Recognition of a fission yeast transport protein particle subunit by an antibody Fv

The target was the 20 kDa subunit of the transport protein particle from Schizosaccharomyces pombe. Its binding site combined a helical surface with a neighbouring strand, and the binder was an antibody Fv.

Target sequence: MTAYAAIIGTKDNPVYELEMGPINEKLDRSLNSHLNQFIVHSSLDIVDQLQWTSNAFYMKTIDQFHEMYISAYVTPSNMRFMLLHQNQSADNIKLFFQELHELYIKTLMSPFYQPNQPIRSQAFDLKVRSIARRYL

Starting Fv: VH: QVQLVQSGAEVKKPGASVKVSCKGSGYTLTNVTIHWVRQAPGQRLEWIGEILLSNGDTRYNQKFKGRVTLTVDISASTAYMELSSLRSEDTAVYYCARSLHVGRYFDIWGQGTLVTVSS VL: DVVMTQSPLSLPVTPGEPASISCRSSQSLVYPYGFNFLNWYLQKPGQSPQLLIYGALIRASGVPDRFSGSGSGTDFTLKISRVEAEDVGVYYCMQSLQLPRTFGQGTKVEIK

Folding the sequences together gives this model.
């Protein structure tokens, strides 16, 4: 299973990135090593446009690229959670985003973390990987 | 499954207007753009404009701005192109095509609508 | 407007032989992270255009692997490794980076 998750800060900066599972598609290698970043970066303007027409945090699947689907979740503070997936269940993706949001909130409560900075914690990374395996 | 079906051929006189419909089926994605492209006899494909189905936002080829209007009926999954002040040079097959945002490629095309402008 | 120039404009081919079509753009089509907004379409006689290649390199779903795309920036190539009778038609490149979206002149591929 292949999935890519990212937390994007309010300055369109990556705060956290995770690639799950083996690369099952030669597409990444044929273009370059930055295909996931291209997909996420080009999707941010869609997400920003859609949040002005919807009150929902979970934006569902907003686009498709090749055989991958792009889903988004926007927090009240305008952090954008992005997921590239192989058409996983919408209910499971929503649960994934909700648990990721809770984990992110706990990170914000740490006195050693400054908002909008990269999340370097191994504990955070292991927890996100656990959440991803459970739902994705 | 995803299909675009266009309205039938039209014959118009110079100065008239034409409205071509493009009805989509089988898609529920939130970020679908419908493009309009024409092909005069023996000529290359020419992009006219695009409309985002979710909110009706439009972008036009400046060559046609002032004469072309793109609209959507979201509940009917139908996009429309209206071209006014027709000239004989507007005789062409008019296509609608769908794109997704990230790759900006036209993966689904309508069957084309012949518009003939003659006096 | 970005000008798209194809070469050759007419390409008679023998079935089973390779074919190659060049497309040049008047401006770079590169997007951040290295993606090129260059697409290839085939218009078979009497039909609507159909997508062959996008992102300069990526075959669309259902397109045979005898079709391949290459290139970056301003110079792009479509190759057919072994031309078949069903491949006749007019091939168009298109850029989708800039507004207006623009097409090349077309390359007519026909069996000789």
């Amino acid at each position: 299973m292949t999935a890519y998750a990212a937390i994007i800060g309010t300055k369109d900066n990556p705060v956290y990135e995770l690639e799950m599972g083996p690369i099952n598609e030669k597409l990444d290698r044929s273009l370059n090593s930055h295909l996931n970043q291209f997909i996420v970066h080009s999707s941010l303007d869609i997400v920003d446009q859609l949040q002005w027409t919807s009150n929902a945090f979970y934006m569902k699947t907003i686009d498709q690229f090749h055989e991958m689907y792009i889903s988004a979740y926007v927090t009240p503070s305008n952090m954008r959670f992005m997921l590239l997936h192989q058409n996983q269940s919408a209910d499971n993706i929503k649960l994934f985003f909700q648990e990721l949001h809770e984990l992110y909130i706990k990170t914000l409560m740490s006195p050693f973390y400054q908002p909008n900075q990269p999340i370097r914690s191994q504990a955070f990374d292991l927890k996100v990987r656990s959440i991803a395996r459970r739902y994705l | 499954q995803v299909q675009l079906v266009q309205s039938g051929a039209e014959v118009k006189k110079p100065g008239a207007s034409v409205k071509v419909s493009c009805k989509g089926s089988g898609y529920t994605l939130t970020n679908v753009t419908i493009h309009w492209v024409r092909q005069a006899p023996g000529q290359r494909l020419e992009w006219i404009g695009e409309i985002l189905l979710s909110n009706g936002d439009t972008r036009y080829n400046q060559k046609f701005k002032g004469r072309v209007t793109l609209t959507v009926d979201i509940s009917a999954s139908t996009a429309y192109m209206e071209l006014s002040s027709l000239r004989s040079e507007d005789t062409a097959v008019y296509y609608c095509a769908r794109s997704l945002h990230v790759g900006r490629y036209f993966d689904i095309w309508g069957q084309g609508t012949l518009v003939t402008v003659s006096s | 407007d970005v000008v798209m120039t194809q070469s050759p404009l007419s390409l008679p081919v023998t079935p089973g032989e390779p074919a190659s079509i060049s497309c040049r753009s008047s401006q770079s089509l590169v997007y951040p992270y290295g993606f090129n907004f260059l697409n290839w379409y085939l218009q078979k006689p009497g039909q609507s255009p159909q997508l062959l290649i996008y992102g300069a390199l990526i075959r669309a779903s259902g397109v045979p692997d005898r079709f391949s795309g290459s290139g970056s920036g301003t110079d792009f190539t479509l190759k057919i490794s072994r031309v078949e009778a069903e491949d006749v038609g007019v091939y168009y490149c298109m850029q989708s980076l800039q507004l207006p979206r623009t097409f090349g002149q077309g390359t007519k591929v026909e069996i000789k």

The target's helical surface offered hydrophobic side chains, including Leu35, Phe38, Ile39 and Ile46, among polar ones such as Ser42, Asp45 and Gln49. The strand ran from Ile62 to Phe65. Initially, light-chain aromatics gathered around Phe38 and Phe65, while CDR-H3 touched both helix and strand.

Binder residues are marked heavy or light throughout, and unmarked residues belong to the target. Numbering is sequential along each chain. All structures and binding changes described here were predicted by computation, not observed in experiments. Each design was made from, and compared with, the best so far, called the baseline.

The first design combined heavy N31G with light P32K and was level with the starting Fv by the score. Heavy Asn31 had grazed Ile46 and Ile62, and the glycine grazed Asp63; light residue 32 stayed at the fringe of Phe38. CDR-H3 gained packing but lost hydrogen bonds, changes that may have cancelled. Neither substitution was kept.

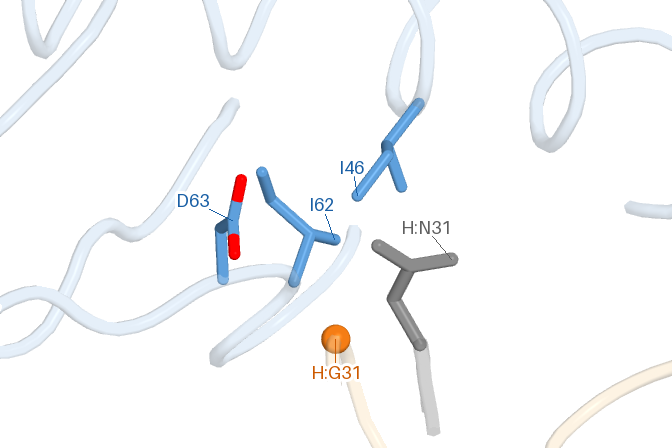
Heavy N31G near Ile46, Ile62 and Asp63, with the old side chain gray, the new one orange and target residues blue. Dashes in these pictures mark polar contacts in a single prediction; the description keeps to bonds found in a majority of the models.

Heavy N31Y, heavy Y105F and light I58F together gave a predicted loss. Heavy Tyr31 lay against Ile46, Leu50, Thr61 and Ile62, light Phe58 exchanged Phe65 for His34 and Leu35, and heavy Phe105 had no lasting contact. The Fv shifted, and heavy Val102 and light Tyr31 left Phe38, which perhaps outweighed the new packing.

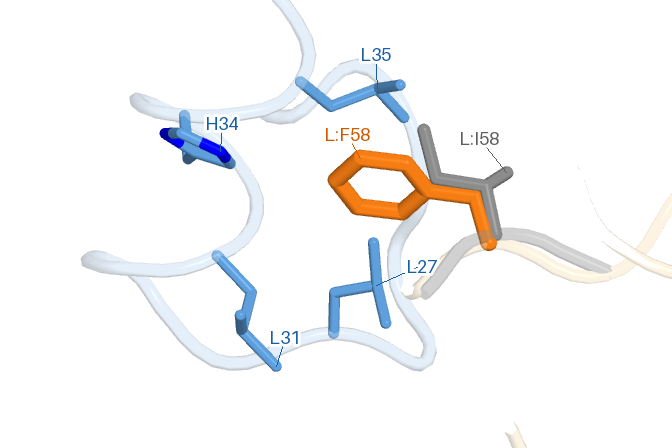
Light I58F with Leu27, Leu31, His34 and Leu35, the old binder superimposed on the new pose.

Pairing light P32K with light F35Y made no appreciable predicted difference. The lysine hydrogen-bonded to His41, and the tyrosine covered Phe38 and Phe65 as the phenylalanine had. Heavy Val102, however, lost its backbone hydrogen bond to Asp63. The baseline stood.

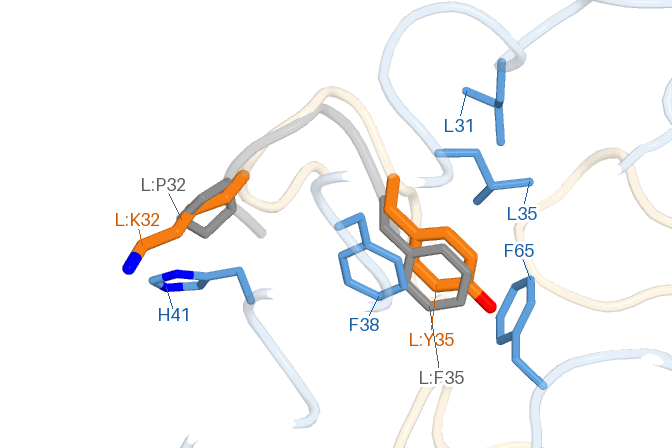
Light F35Y and P32K with Leu31, Leu35, Phe38, His41 and Phe65.

A design carrying heavy L29N, heavy D57T and light G55Y was probably inferior by the score. Neither heavy position engaged the target before or after. Light Gly55 had only brushed Leu31, whereas the tyrosine reached Phe38. Its bulk may have caused the accompanying shift in pose, in which heavy Val102 lost Phe38 and heavy His101 lost Ile46.

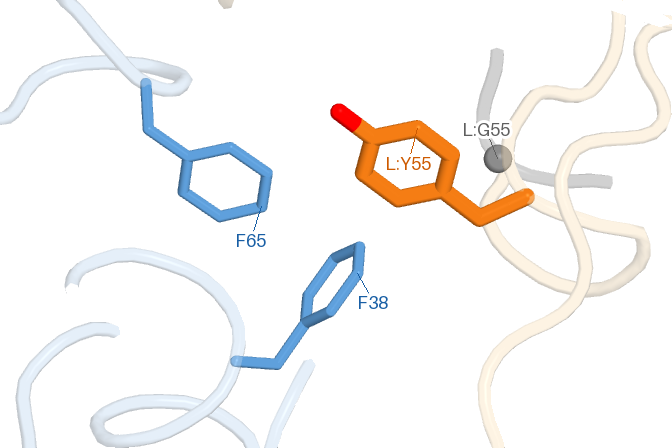
Light G55Y with Phe38 and Phe65.

Heavy N31G, heavy L100N and light F35Y produced a predicted gain and were carried forward. Heavy Gly31 now formed a backbone-to-backbone hydrogen bond with Ile62, and heavy Asn100 bonded to the backbone of Gln64, a residue the leucine had simply rested against. Light Tyr35 retained Phe38 and Phe65. Nearby, heavy Leu29 met Thr61, and heavy Thr30 engaged Leu50 and the Ile62 backbone. Better pairing with the strand was a plausible cause, though no single substitution could be credited.

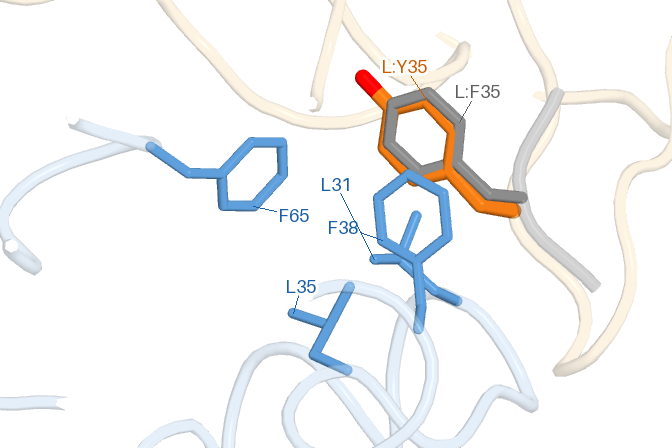
Light F35Y with Leu31, Leu35, Phe38 and Phe65.

Against this baseline, heavy G31N with heavy N100G was inferior by the score. Heavy Asn31 bonded to the backbone of Thr61 instead of Ile62, while heavy Gly100, lacking an amide side chain, gave up the bond to Gln64. Heavy Leu29 and heavy Thr30 also lost their new contacts, suggesting a looser hold on the strand.

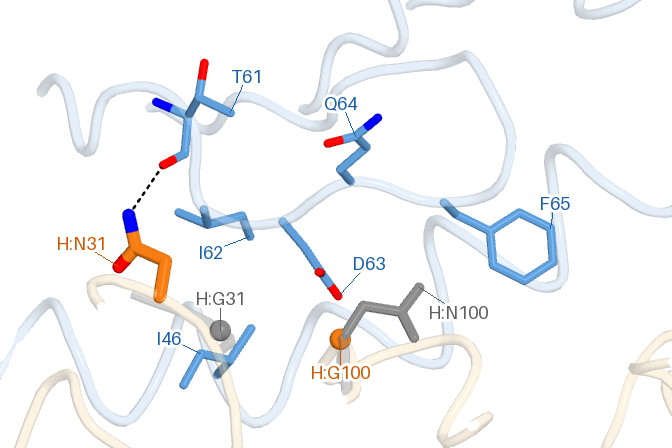
Heavy G31N and N100G with Ile46 and Thr61 through Phe65.

Heavy N100R alone brought a predicted loss. The arginine packed against Gln64 and hydrogen-bonded to it, but no longer to its backbone, and heavy Thr30 lost its bond to the Ile62 backbone. A short amide apparently suited the spacing here better than a long, charged side chain.

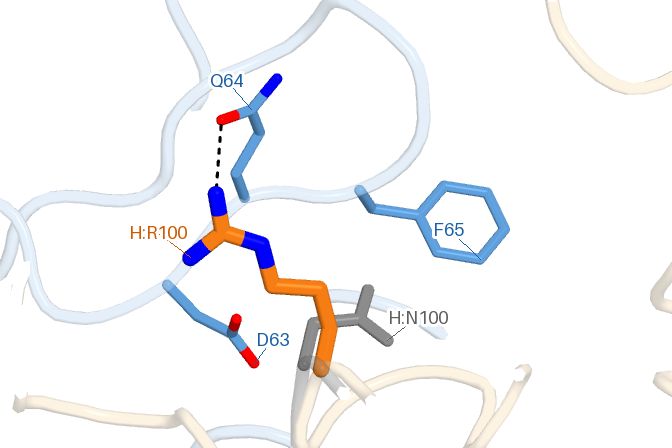
Heavy N100R with Asp63, Gln64 and Phe65.

With heavy H101L and light P32S, the Fv was inferior by the score. Heavy Leu101 preserved the packing against Ile46 and the backbone bond to Asp63, but could not replace the histidine's hydrogen bonds to Asp45 and the Ser42 backbone. Light Ser32, like the proline, hardly reached Phe38, so the missing polar bonds were the likelier cause.

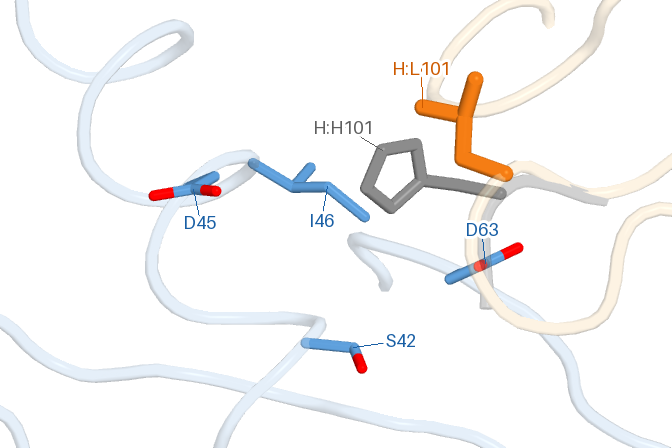
Heavy H101L with Ser42, Asp45, Ile46 and Asp63.

Heavy N55T left predicted binding essentially unchanged and was not retained. The asparagine had only skimmed Gln49, and the threonine made no persistent contact, so little seemed to depend on this position in that baseline.

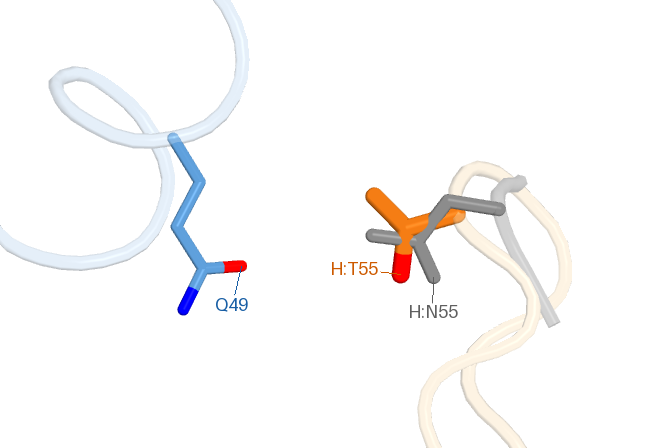
Heavy N55T with Gln49.

Combining heavy L29H, heavy V102H and light Y35F led to a large predicted loss. The complex could not be modelled reliably, leaving the new contacts unknown. Previously, heavy Leu29 had touched Thr61 and Asp63, light Tyr35 had covered Phe38 and Phe65, and heavy Val102 had nestled among Phe38, Ile39 and Phe65. A larger, polar histidine might fit that hydrophobic cluster poorly, but the three effects could not be separated.

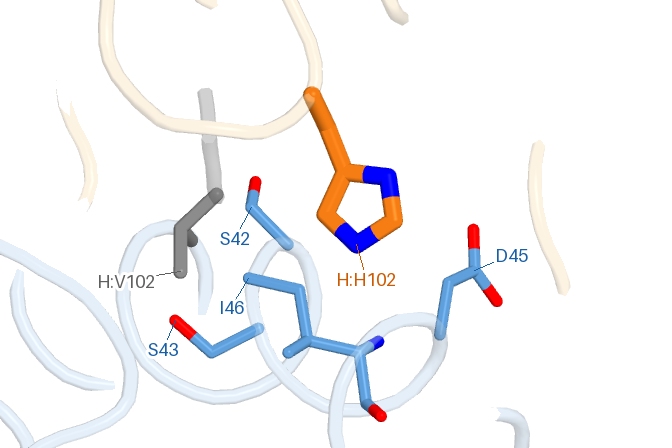
Heavy V102H with Ser42, Ser43, Asp45 and Ile46, the old binder superimposed on the new pose.

The design with heavy T30Y and light G34S was inferior by the score. Heavy Tyr30 packed against Leu50 and Ile62 but lacked the threonine's hydrogen bond to the Ile62 backbone, and heavy His101 lost its bonds to Ser42 and Asp45. Light residue 34 remained marginal. Added packing seemed a poor exchange for those polar contacts.

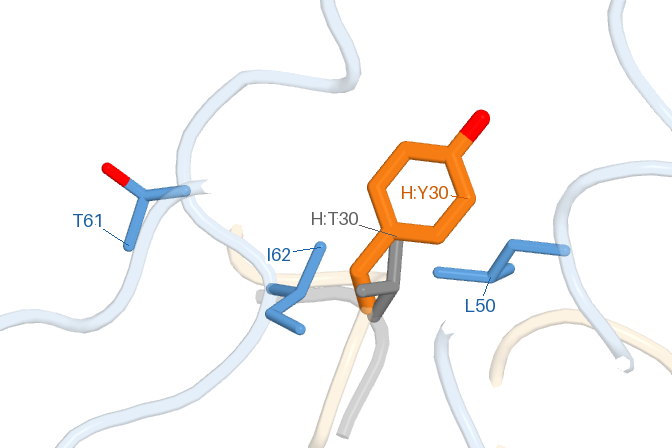
Heavy T30Y with Leu50, Thr61 and Ile62.

Heavy Y105T, light Y54T and light I58V resulted in a predicted loss. Both tyrosines had leaned on Phe65 and hydrogen-bonded to His66, the heavy one to its backbone. The threonines, presumably too short despite their hydroxyls, did neither. Light Val58 kept Leu27 and Leu31 and added Ser30, making it the less likely cause.

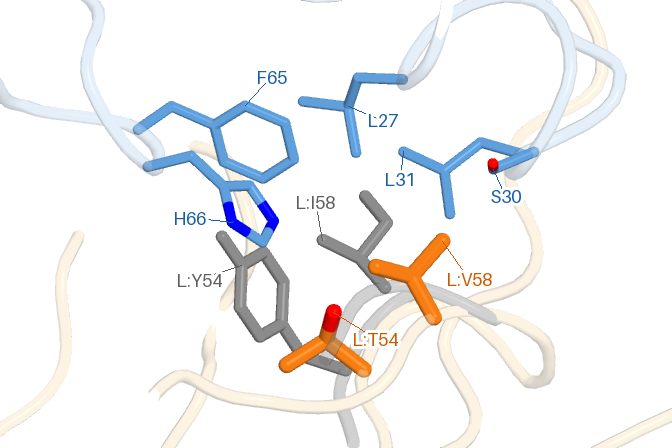
Light I58V and Y54T with Leu27, Ser30, Leu31, Phe65 and His66.

Heavy G31N, light Y35F and light R59Q were jointly neutral by the score and were not kept. Heavy Asn31 lost the backbone bond with Ile62, while light Phe35 held Phe38 and Phe65 and added Leu35. Light Gln59 hydrogen-bonded to Lys26, where the arginine had made no stable contact. This and other new light-chain bonds may have offset the losses along the strand.

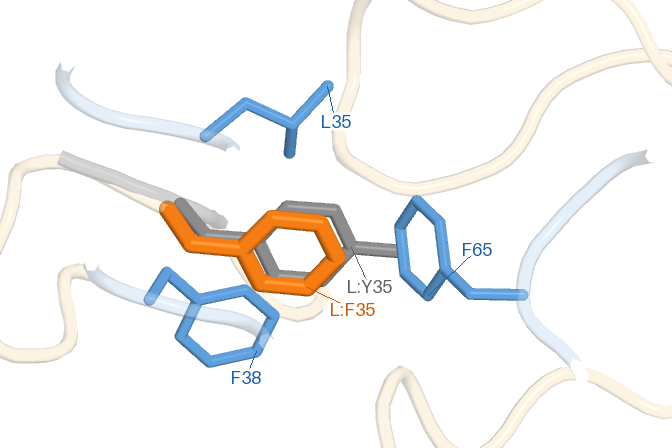
Light Y35F with Leu35, Phe38 and Phe65.

Light P32K on its own was superior by the score and entered the baseline. The lysine, like the proline, scarcely met Phe38, so its own contacts did not explain the result. Around it, light Tyr35 and light Ile58 gained Leu35 as CDR-L2 lost packing against Leu31. Removing proline may have let the loops settle differently, although the earlier designs containing this substitution had shown no net benefit.

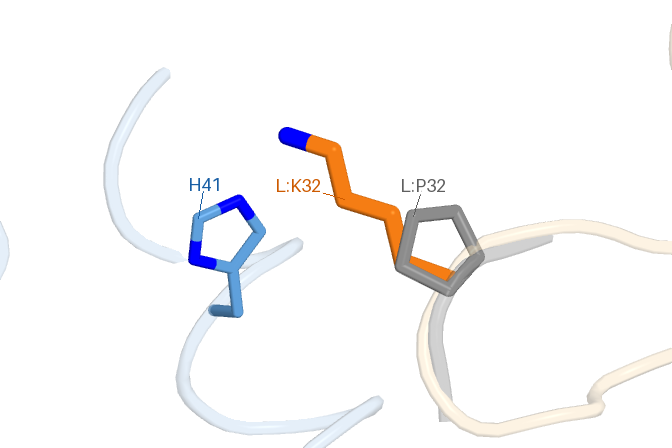
Light P32K with His41.

Heavy D57N, heavy T58A and light I58L yielded neither a predicted gain nor a loss. Heavy Asn57 came just within reach of Gln49, and heavy residue 58 stayed off the target. Light Leu58 added Leu27 to the isoleucine's contacts with Leu35 and Phe65, a conservative exchange. The baseline was unchanged.

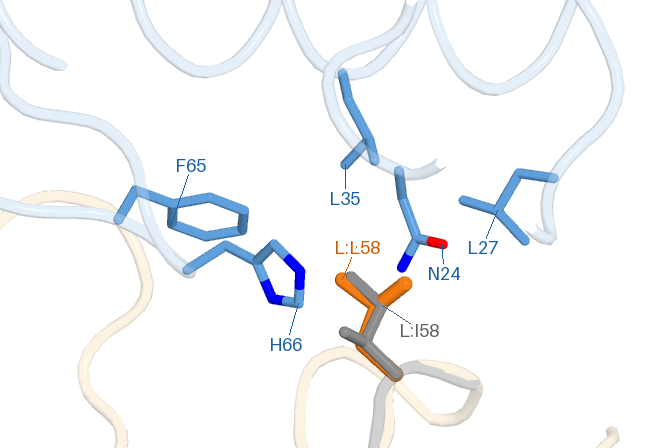
Light I58L with Asn24, Leu27, Leu35, Phe65 and His66.

Light Y35F by itself caused a large predicted loss. Both rings packed against Leu35, Phe38 and Phe65, and no hydrogen bond to the target accounted for the hydroxyl's value. Elsewhere, heavy Gly31 lost its bond with Ile62, heavy Thr30 left Leu50, and light Tyr54 lost packing against His66. The effect was perhaps indirect and dependent on context, since this substitution had been tolerated in an earlier combination.

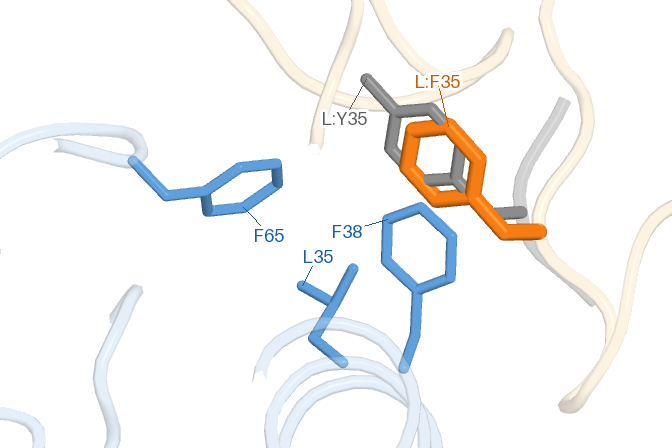
Light Y35F beside Leu35, Phe38 and Phe65.

Heavy S54H with light I58L was slightly superior by the score, and both were adopted. Where the serine had made no lasting contact, heavy His54 lay against Ile46 and hydrogen-bonded to Gln49, which heavy Asn55 now bonded to as well. Light Leu58 kept Phe65 and traded Leu35 for Leu27. The histidine's longer reach was a plausible source of the gain, though it was not tested alone.

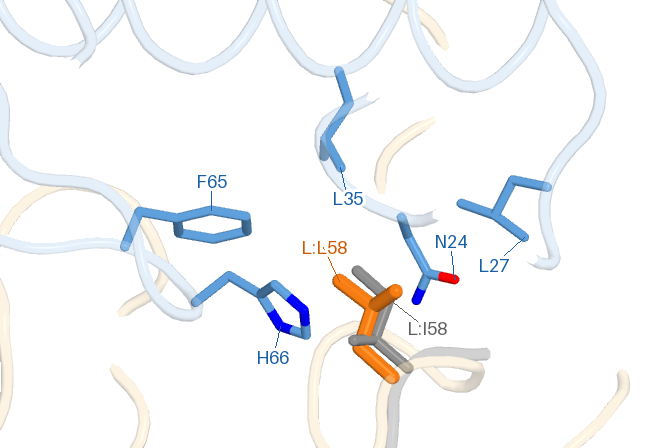
Light I58L among Asn24, Leu27, Leu35, Phe65 and His66.

A design bearing heavy T30I, heavy N100L and light Y35F was far inferior by the score. Heavy Ile30 lost the threonine's packing and backbone pairing with Ile62, and heavy Leu100 touched Gln64 without bonding to its backbone. Light Phe35 kept the tyrosine's packing partners. Heavy Leu29 and heavy Gly31 also lost their contacts, consistent with CDR-H1 loosening from the strand, though each substitution's share was unknown.

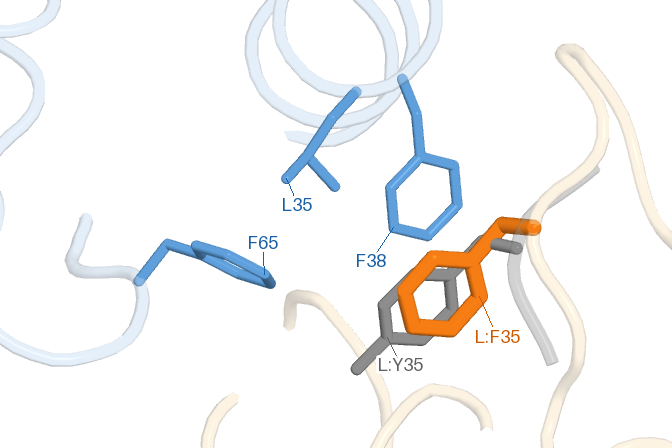
Light Y35F alongside Leu35, Phe38 and Phe65.

The best design overall carried heavy N31G, S54H and L100N with light P32K, F35Y and I58L. It was far superior to the starting Fv by the score, and its interface was modelled with confidence.

Final Fv: VH: QVQLVQSGAEVKKPGASVKVSCKGSGYTLTGVTIHWVRQAPGQRLEWIGEILLHNGDTRYNQKFKGRVTLTVDISASTAYMELSSLRSEDTAVYYCARSNHVGRYFDIWGQGTLVTVSS VL: DVVMTQSPLSLPVTPGEPASISCRSSQSLVYKYGYNFLNWYLQKPGQSPQLLIYGALLRASGVPDRFSGSGSGTDFTLKISRVEAEDVGVYYCMQSLQLPRTFGQGTKVEIK

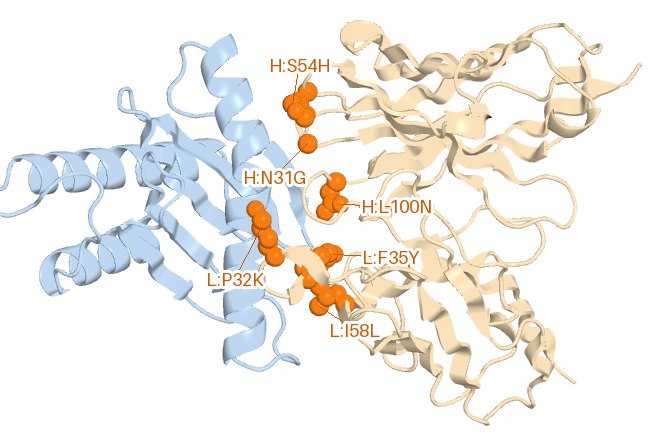
The whole final complex, with the target pale blue, the binder pale orange and side chains that differ from the start as orange spheres.

The predictions favored a binder that covered Phe38 and Phe65 with hydrophobic side chains while hydrogen-bonding along the strand. The cover came from a compact heavy Val102 and the rings of light Tyr31, Tyr33, Tyr35 and Phe37, with heavy Tyr105 and light Tyr54 bridging Phe65 and His66. The strand was best served by small residues, heavy Thr30 and heavy Gly31, pairing with the Ile62 backbone, and by the short amide of heavy Asn100 at Gln64. Along the helix, histidines at heavy 101 and, more tentatively, heavy 54 combined packing against Ile46 with bonds to Asp45 and Gln49, respectively. An aliphatic residue suited light 58, while the preferences for light Lys32 and light Tyr35 depended on the surrounding sequence.

The predictions disfavored arginine at heavy 100 and, once light Lys32 was in the baseline, phenylalanine at light 35. Less directly, combined substitutions argued against bulky rings at heavy 30, heavy 102 and light 55, a nonpolar residue at heavy 101, and shortening the tyrosines beside His66. Extra packing generally brought no predicted gain when it displaced the cover on Phe38 or the hydrogen bonds to the strand.